# Mutating a nanobody against cytochrome c

The target is cytochrome c from Gammaproteobacteria.

Target sequence: MNKILTLVLTLFGTVLAPTTAWSKDDPAAGAQLYTVHCTACHGANRAGIPPTFPALTDVAKRLQPAQIKEKISKGGGLMPPFSQLSAQEIDNLASYLAK

Starting nanobody, numbered sequentially along the chain: QVQLVESGGGLVQAGGSLRLSCAASGRTDSIINMGWFRQAPGKEREFVAVVRASTGKTDYAHSVKGRFTISRDNAKNTVYLQMNSLKPEDTAVYYCAVVTLRSDGGRSLYWGQGTQVTVSS

Co-folded model of the target and the binder:
């Protein structure tokens, strides 16, 4: 009467799809997130409205990657925190902004 | 070159609702974004909501999402903020903001004078 239990245990012992692509930064996904969350203030061309909304065209020259990610996650001043974004989504945004 | 007048602020009990209005006048044909910011006493001005003039797409600060709705009158240069389920932490001066596209390709930001919203507990 326990034949069903034996069949389930053999199916999941070997399924590893180690796709490192999901842990990899994805600047194209970052560009989509930028369009949704950032363009209203920073513009599609990343030029901002200085000094109030700073340009992001040279942000990787001004801030280290960790600082960019912290600014996105915690916000500051007029910029809201983006606490709803996952760590991978923030990594993807930062990868896009580095270009 | 763009003048903004906010209205609709006032005193309301927690859990209540208010609707803010912002009328833009002057050189309004170049407006590309309209939105709301707020400033509580002793704090920096913070983003609340924006609507894009060309697409109607909106975005919100996380703290107000699901409670506040920004909308725009298509025939007029007027933006509204419907504020529902108000909390004492929503107490602030609310500022209308407008972004315009200049002929040189740059953008300009204009602010209204603000309208007070007070949410009592």

All structures and binding effects described here are computed predictions, not laboratory measurements.

## 1. Asn33 to Ser

What happens if the nanobody's Asn33, in CDR1, shrinks to Ser? The variant is predicted to bind worse, so the starting design stays. Asn33 hydrogen-bonds to the backbone of the target's Ala40. Serine may be too short to reach, though the variant cannot be placed reliably enough to tell.

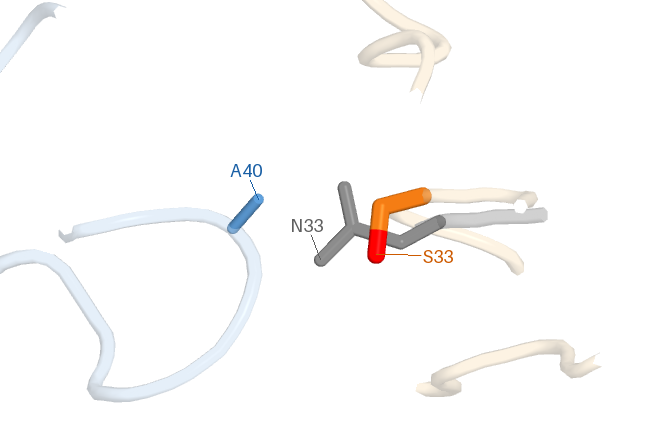
Asn33 to Ser beside the target's Ala40, with the old side chain gray, the new one orange and the target blue. Each close-up shows one of several predicted models, with close polar atoms joined by dashes; the discussion ignores those that don't recur across predictions.

## 2. Arg52 to Phe, Arg107 to Met

What if two arginines turn hydrophobic, Arg52 to Phe in CDR2 and Arg107 to Met in CDR3? Predicted affinity is higher, and both mutations carry forward. Phe52 gives up a hydrogen bond to the target's Thr39 but still rests against Ala40, while Met107 takes over the contacts with Gly43 and Ile49. Uncharged side chains plausibly suit these nonpolar partners, but neither mutation can be credited alone.

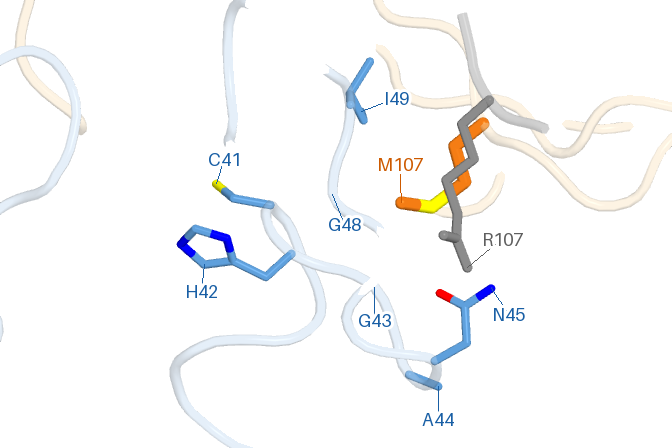
Arg107 to Met near the target's Cys41, His42, Gly43 and Ile49.

## 3. Asp59 to Glu, Leu109 to Met

How do two conservative mutations fare, Asp59 to Glu in CDR2 and Leu109 to Met in CDR3? They come out far behind the best design so far in the prediction and are dropped. Asp59 hydrogen-bonds to the target's His37, and Leu109 lies against Ile49, Thr52 and Phe53. Longer side chains may fit poorly, but without a dependable model of this complex the cause stays open.

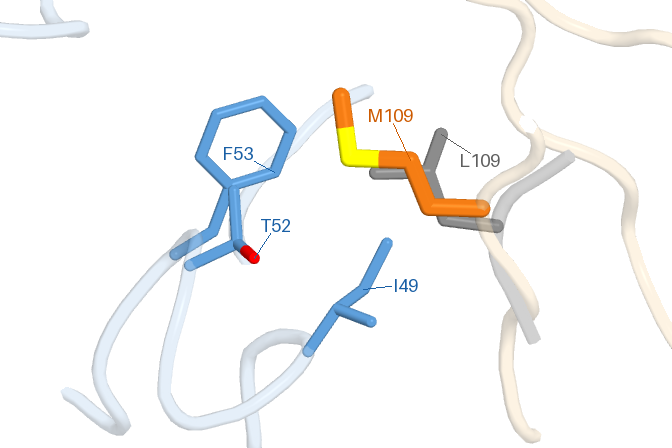
Leu109 to Met beside the target's Ile49, Thr52 and Phe53.

## 4. Phe52 to Tyr, Asp59 to Tyr, Leu109 to Gln

What about Phe52 to Tyr, Asp59 to Tyr and Leu109 to Gln together? This is a predicted gain, and all three are kept. Tyr52 still meets the target's Ala40 and now also His37, hydrogen-bonding to its backbone. Tyr59 preserves the hydrogen bond to His37 and adds contact with Pro80, Phe82 and Gln84. Gln109 leaves Phe53, stays against Ile49 and Thr52, and hydrogen-bonds to the latter.

The nanobody also shifts. Its Ile32 reaches the target's Ala40, and its framework Phe47 gains contact with Leu78 and a backbone-to-backbone hydrogen bond with Gly77. Its Phe37, Glu44 and Val50 lose the target's Phe53, Gly77 and Ala40, respectively. Combining packing with hydrogen bonding probably helps, though this step cannot separate the contributions.

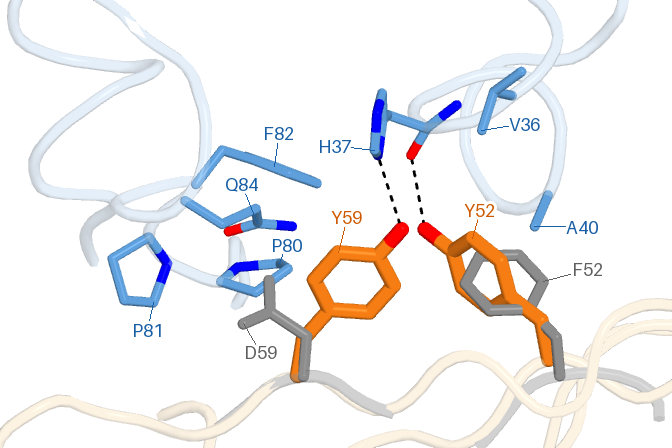
Asp59 to Tyr and Phe52 to Tyr near the target's His37, Ala40, Pro80 and Phe82, with the old binder laid onto the new pose.

## 5. Tyr52 to Gly, Tyr59 to Phe

What follows from changing Tyr52 to Gly and Tyr59 to Phe? Predicted affinity is far lower, and both tyrosines stay. Glycine removes the ring that meets the target's His37 and Ala40, and phenylalanine has no hydroxyl to offer His37. Either could matter, since the variant's position on the target is uncertain.

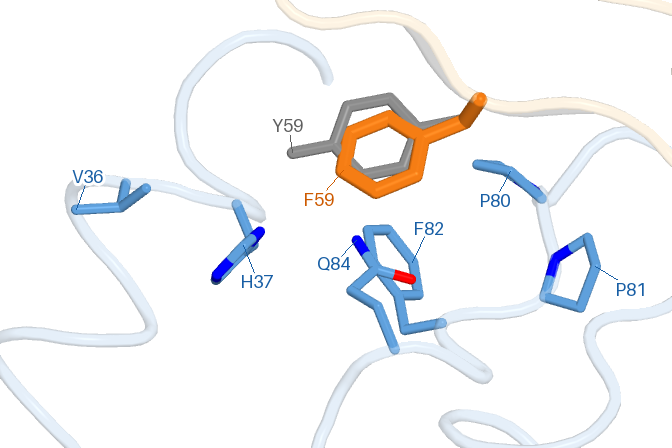
Tyr59 to Phe near the target's His37, Pro80 and Phe82, with the variant laid onto the earlier design's pose.

## 6. Asn33 to Trp, Lys57 to Leu

Where do Asn33 to Trp and, in CDR2, Lys57 to Leu lead? Predicted binding is about unchanged, and neither is adopted. Trp33 keeps the hydrogen bond and contact with the target's Ala40 and extends to Cys41 and Phe53. Lys57 rests against the target's Val36, whereas Leu57 only grazes Val36 and His37. The effects may cancel, or both may be small.

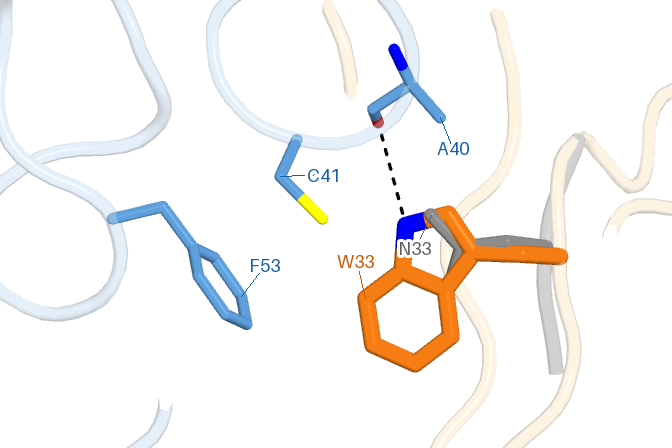
Asn33 to Trp beside the target's Ala40, Cys41 and Phe53.

## 7. Tyr52 to Arg

How does restoring the original residue, Tyr52 to Arg, play out now? It brings a large predicted loss and is discarded. Arg52 touches the target's Ala40 and hydrogen-bonds to Thr39 and the backbones of Thr35 and Val36, but it abandons His37. A ring held against His37 appears to be worth more than these new hydrogen bonds.

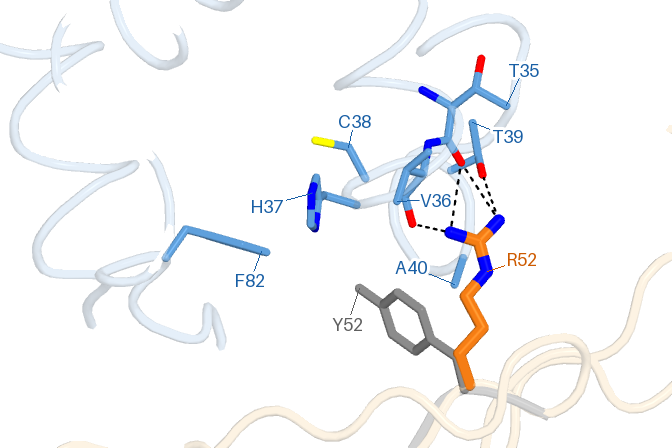
Tyr52 to Arg among the target's Thr35, Val36, His37, Thr39 and Ala40.

## 8. Ile32 to Asn, Tyr59 to Ile, Ser108 to His

What if every CDR changes, with Ile32 to Asn, Tyr59 to Ile and Ser108 to His? The trio is predicted to bind much worse and is set aside. Beforehand, Ile32 contacts the target's Ala40, Tyr59 bridges His37 and the patch around Phe82, and Ser108 only brushes Ile49. No trustworthy arrangement emerges afterward, so the loss cannot be assigned to one mutation.

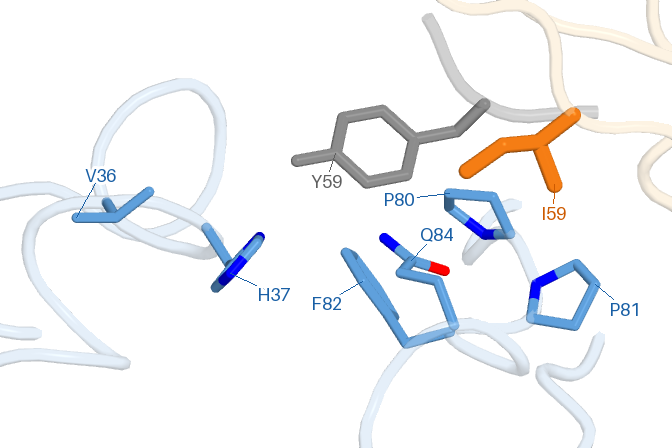
Tyr59 to Ile near the target's His37, Pro80, Phe82 and Gln84.

## 9. Ile32 to Arg, Tyr52 to Pro

And Ile32 to Arg with Tyr52 to Pro? This pair falls far behind in the prediction and is not kept. Arg32 loses the target's Ala40 and finds no lasting partner, while Pro52 retains Ala40 but loses His37. The nanobody's Asn33 also loses its hydrogen bond to the Ala40 backbone, suggesting that the disturbance spreads beyond the mutated residues.

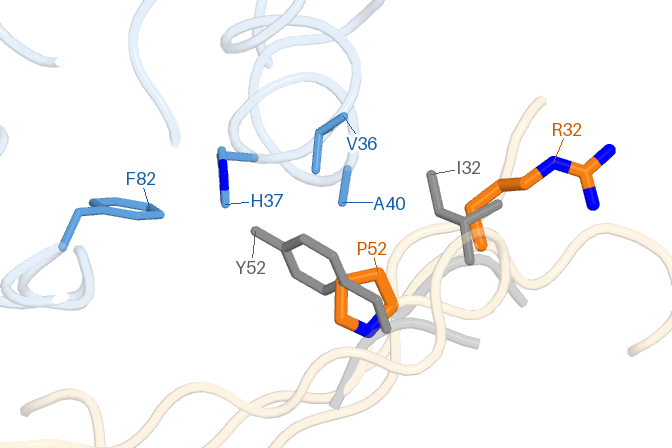
Tyr52 to Pro and Ile32 to Arg near the target's Val36, His37, Ala40 and Phe82.

## 10. Asn33 to Met

What does Asn33 to Met do by itself? It comes out ahead in the prediction and becomes the best design so far. The hydrogen bond to the target's Ala40 backbone disappears, and Met33 makes only glancing contact with Ala40, Cys41 and Phe53. A flexible nonpolar chain may suit these neighbors, but such faint contacts do not really explain the gain.

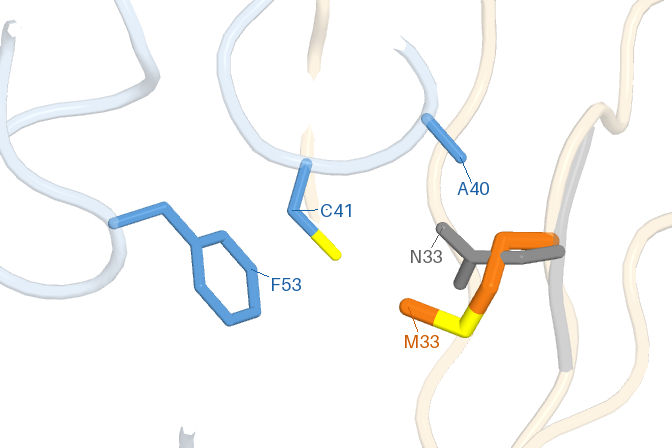
Asn33 to Met beside the target's Ala40, Cys41 and Phe53.

## 11. Met107 to Ile

How does one hydrophobic residue compare with another in Met107 to Ile? Predicted affinity drops sharply, so methionine stays. Met107 lies along the target's Cys41, His42, Gly43, Gly48 and Ile49. Ile107 misses the glycines, and the nanobody's Val99 loses Ile49 too. A long, unbranched chain probably follows this loop surface more closely than a short, branched one.

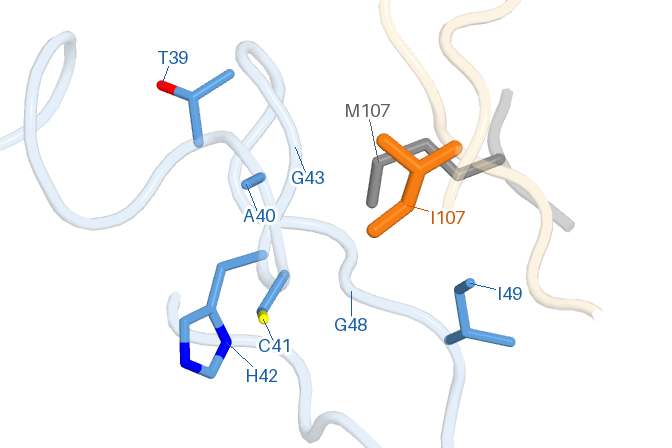
Met107 to Ile against the target's Cys41, His42, Gly43, Gly48 and Ile49.

## 12. Tyr59 to Phe

What is the effect of Tyr59 to Phe alone? The predicted loss is large, and tyrosine is retained. Only the hydroxyl is removed, yet the nanobody can no longer be placed with confidence. That points to the hydrogen bond with the target's His37 as an anchor.

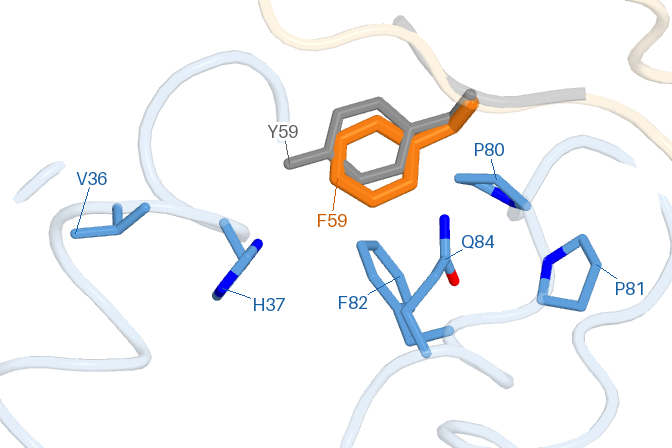
Tyr59 to Phe near the target's His37, Pro80, Phe82 and Gln84.

## 13. Met33 to Phe

How does a ring in CDR1 fare, with Met33 to Phe? It is predicted to bind far worse, and Met33 remains. Light contact with the target's Ala40, Cys41 and Phe53 gives way to an uncertain binding arrangement. Bulk alone is an unlikely explanation, because the larger tryptophan is tolerated alongside Leu57 in step 6.

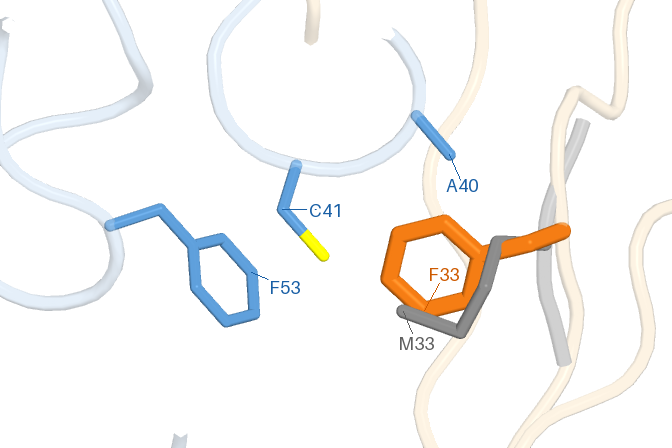
Met33 to Phe beside the target's Ala40, Cys41 and Phe53.

## 14. Tyr52 to Leu, Tyr59 to Phe, Ser108 to Asn

What comes of combining Tyr52 to Leu, Tyr59 to Phe and Ser108 to Asn? The prediction puts this variant far behind, and it is dropped. Leu52 merely skims the target's Val36 and Ala40, Phe59 keeps only Pro80 and Phe82, and Asn108 stays as marginal to Ile49 as serine. Losing the hydrogen bonds to His37 is a likely cause, consistent with step 12.

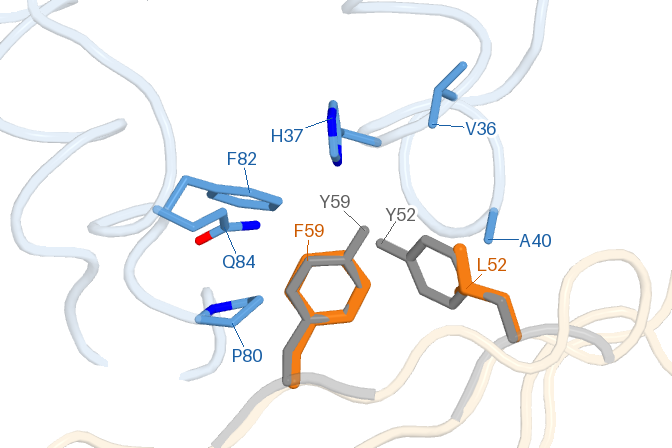
Tyr59 to Phe and Tyr52 to Leu near the target's Val36, His37, Ala40, Pro80 and Phe82.

## 15. Tyr59 to Ile

What about Tyr59 to Ile with nothing else changed? Predicted affinity is much lower, so the mutation is rejected. Ile59 still meets the target's Pro80 and Phe82 but loses His37 and Gln84. The nanobody's Tyr52 and Lys57 also lose Ala40 and Val36, respectively. A new hydrogen bond from its Gln109 to the target's Ile49 backbone apparently cannot compensate.

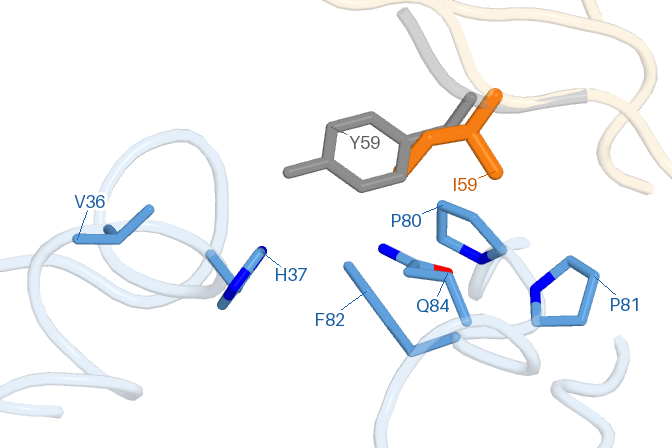
Tyr59 to Ile among the target's Val36, His37, Pro80, Phe82 and Gln84.

## 16. Tyr59 to Trp, Gln109 to Ser

What if one side chain grows and another shrinks, Tyr59 to Trp and Gln109 to Ser? The result is a large predicted loss, and neither is kept. Trp59 touches the target's His37, Phe82 and Gln84 but loses Pro80 and the His37 hydrogen bond. Ser109 keeps Ile49 and loses Thr52.

Elsewhere, the nanobody's Trp111 gains Thr52, its Met107 trades Gly48 for Ala40, and its Lys57 loses Val36. The missing hydrogen bonds may outweigh the new packing, though each mutation's share is unknown.

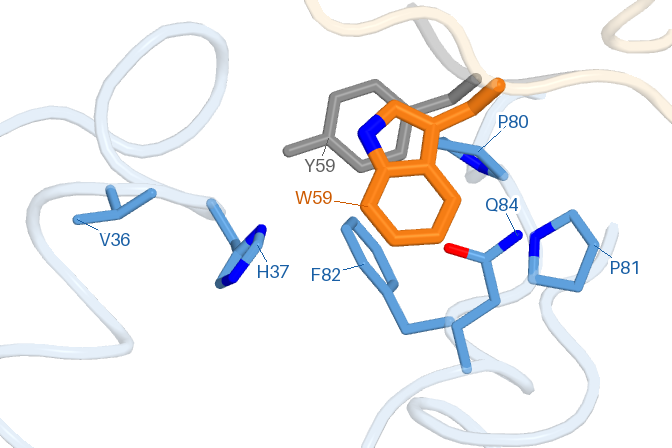
Tyr59 to Trp near the target's His37, Pro80, Phe82 and Gln84.

## What this target wants from a binder

The best design overall comes from step 10. Relative to the start, it carries Asn33 to Met, Arg52 to Tyr, Asp59 to Tyr, Arg107 to Met and Leu109 to Gln. It is predicted to bind far better than the starting nanobody, with moderate confidence in the modelled interface.

Final sequence: QVQLVESGGGLVQAGGSLRLSCAASGRTDSIIMMGWFRQAPGKEREFVAVVYASTGKTYYAHSVKGRFTISRDNAKNTVYLQMNSLKPEDTAVYYCAVVTLRSDGGMSQYWGQGTQVTVSS

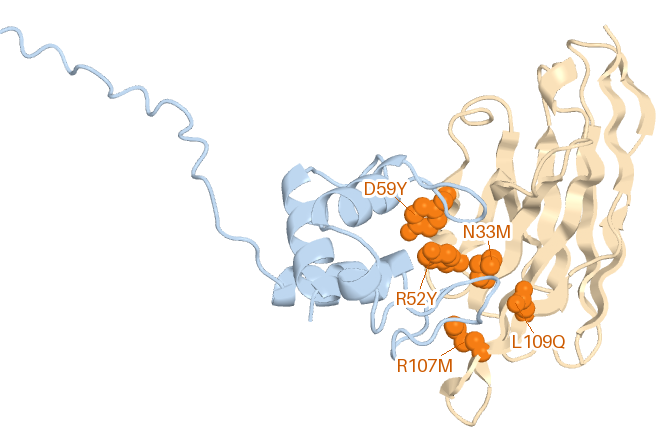
The final complex, with the target pale blue, the binder pale orange and side chains that differ from the start as orange spheres.

The predictions favor tyrosines at binder positions 52 and 59, both hydrogen-bonding to the target's helical His37, with one ring against Ala40 and the other against Pro80, Phe82 and Gln84. In CDR3 they favor an unbranched Met107 along the target's loop from Cys41 to Ile49. The binder's Gln109 offers packing and a hydrogen bond at Thr52, though its benefit is never isolated. At binder position 33, methionine does best among the residues tried, for unclear reasons. The unchanged framework residues Phe37, Arg45, Phe47 and His62 cover the target's stretch from Gly77 to Pro81.

The predictions disfavor every tested replacement of either tyrosine, even an arginine at 52 that adds hydrogen bonds, as well as isoleucine at 107 and serine or phenylalanine at 33.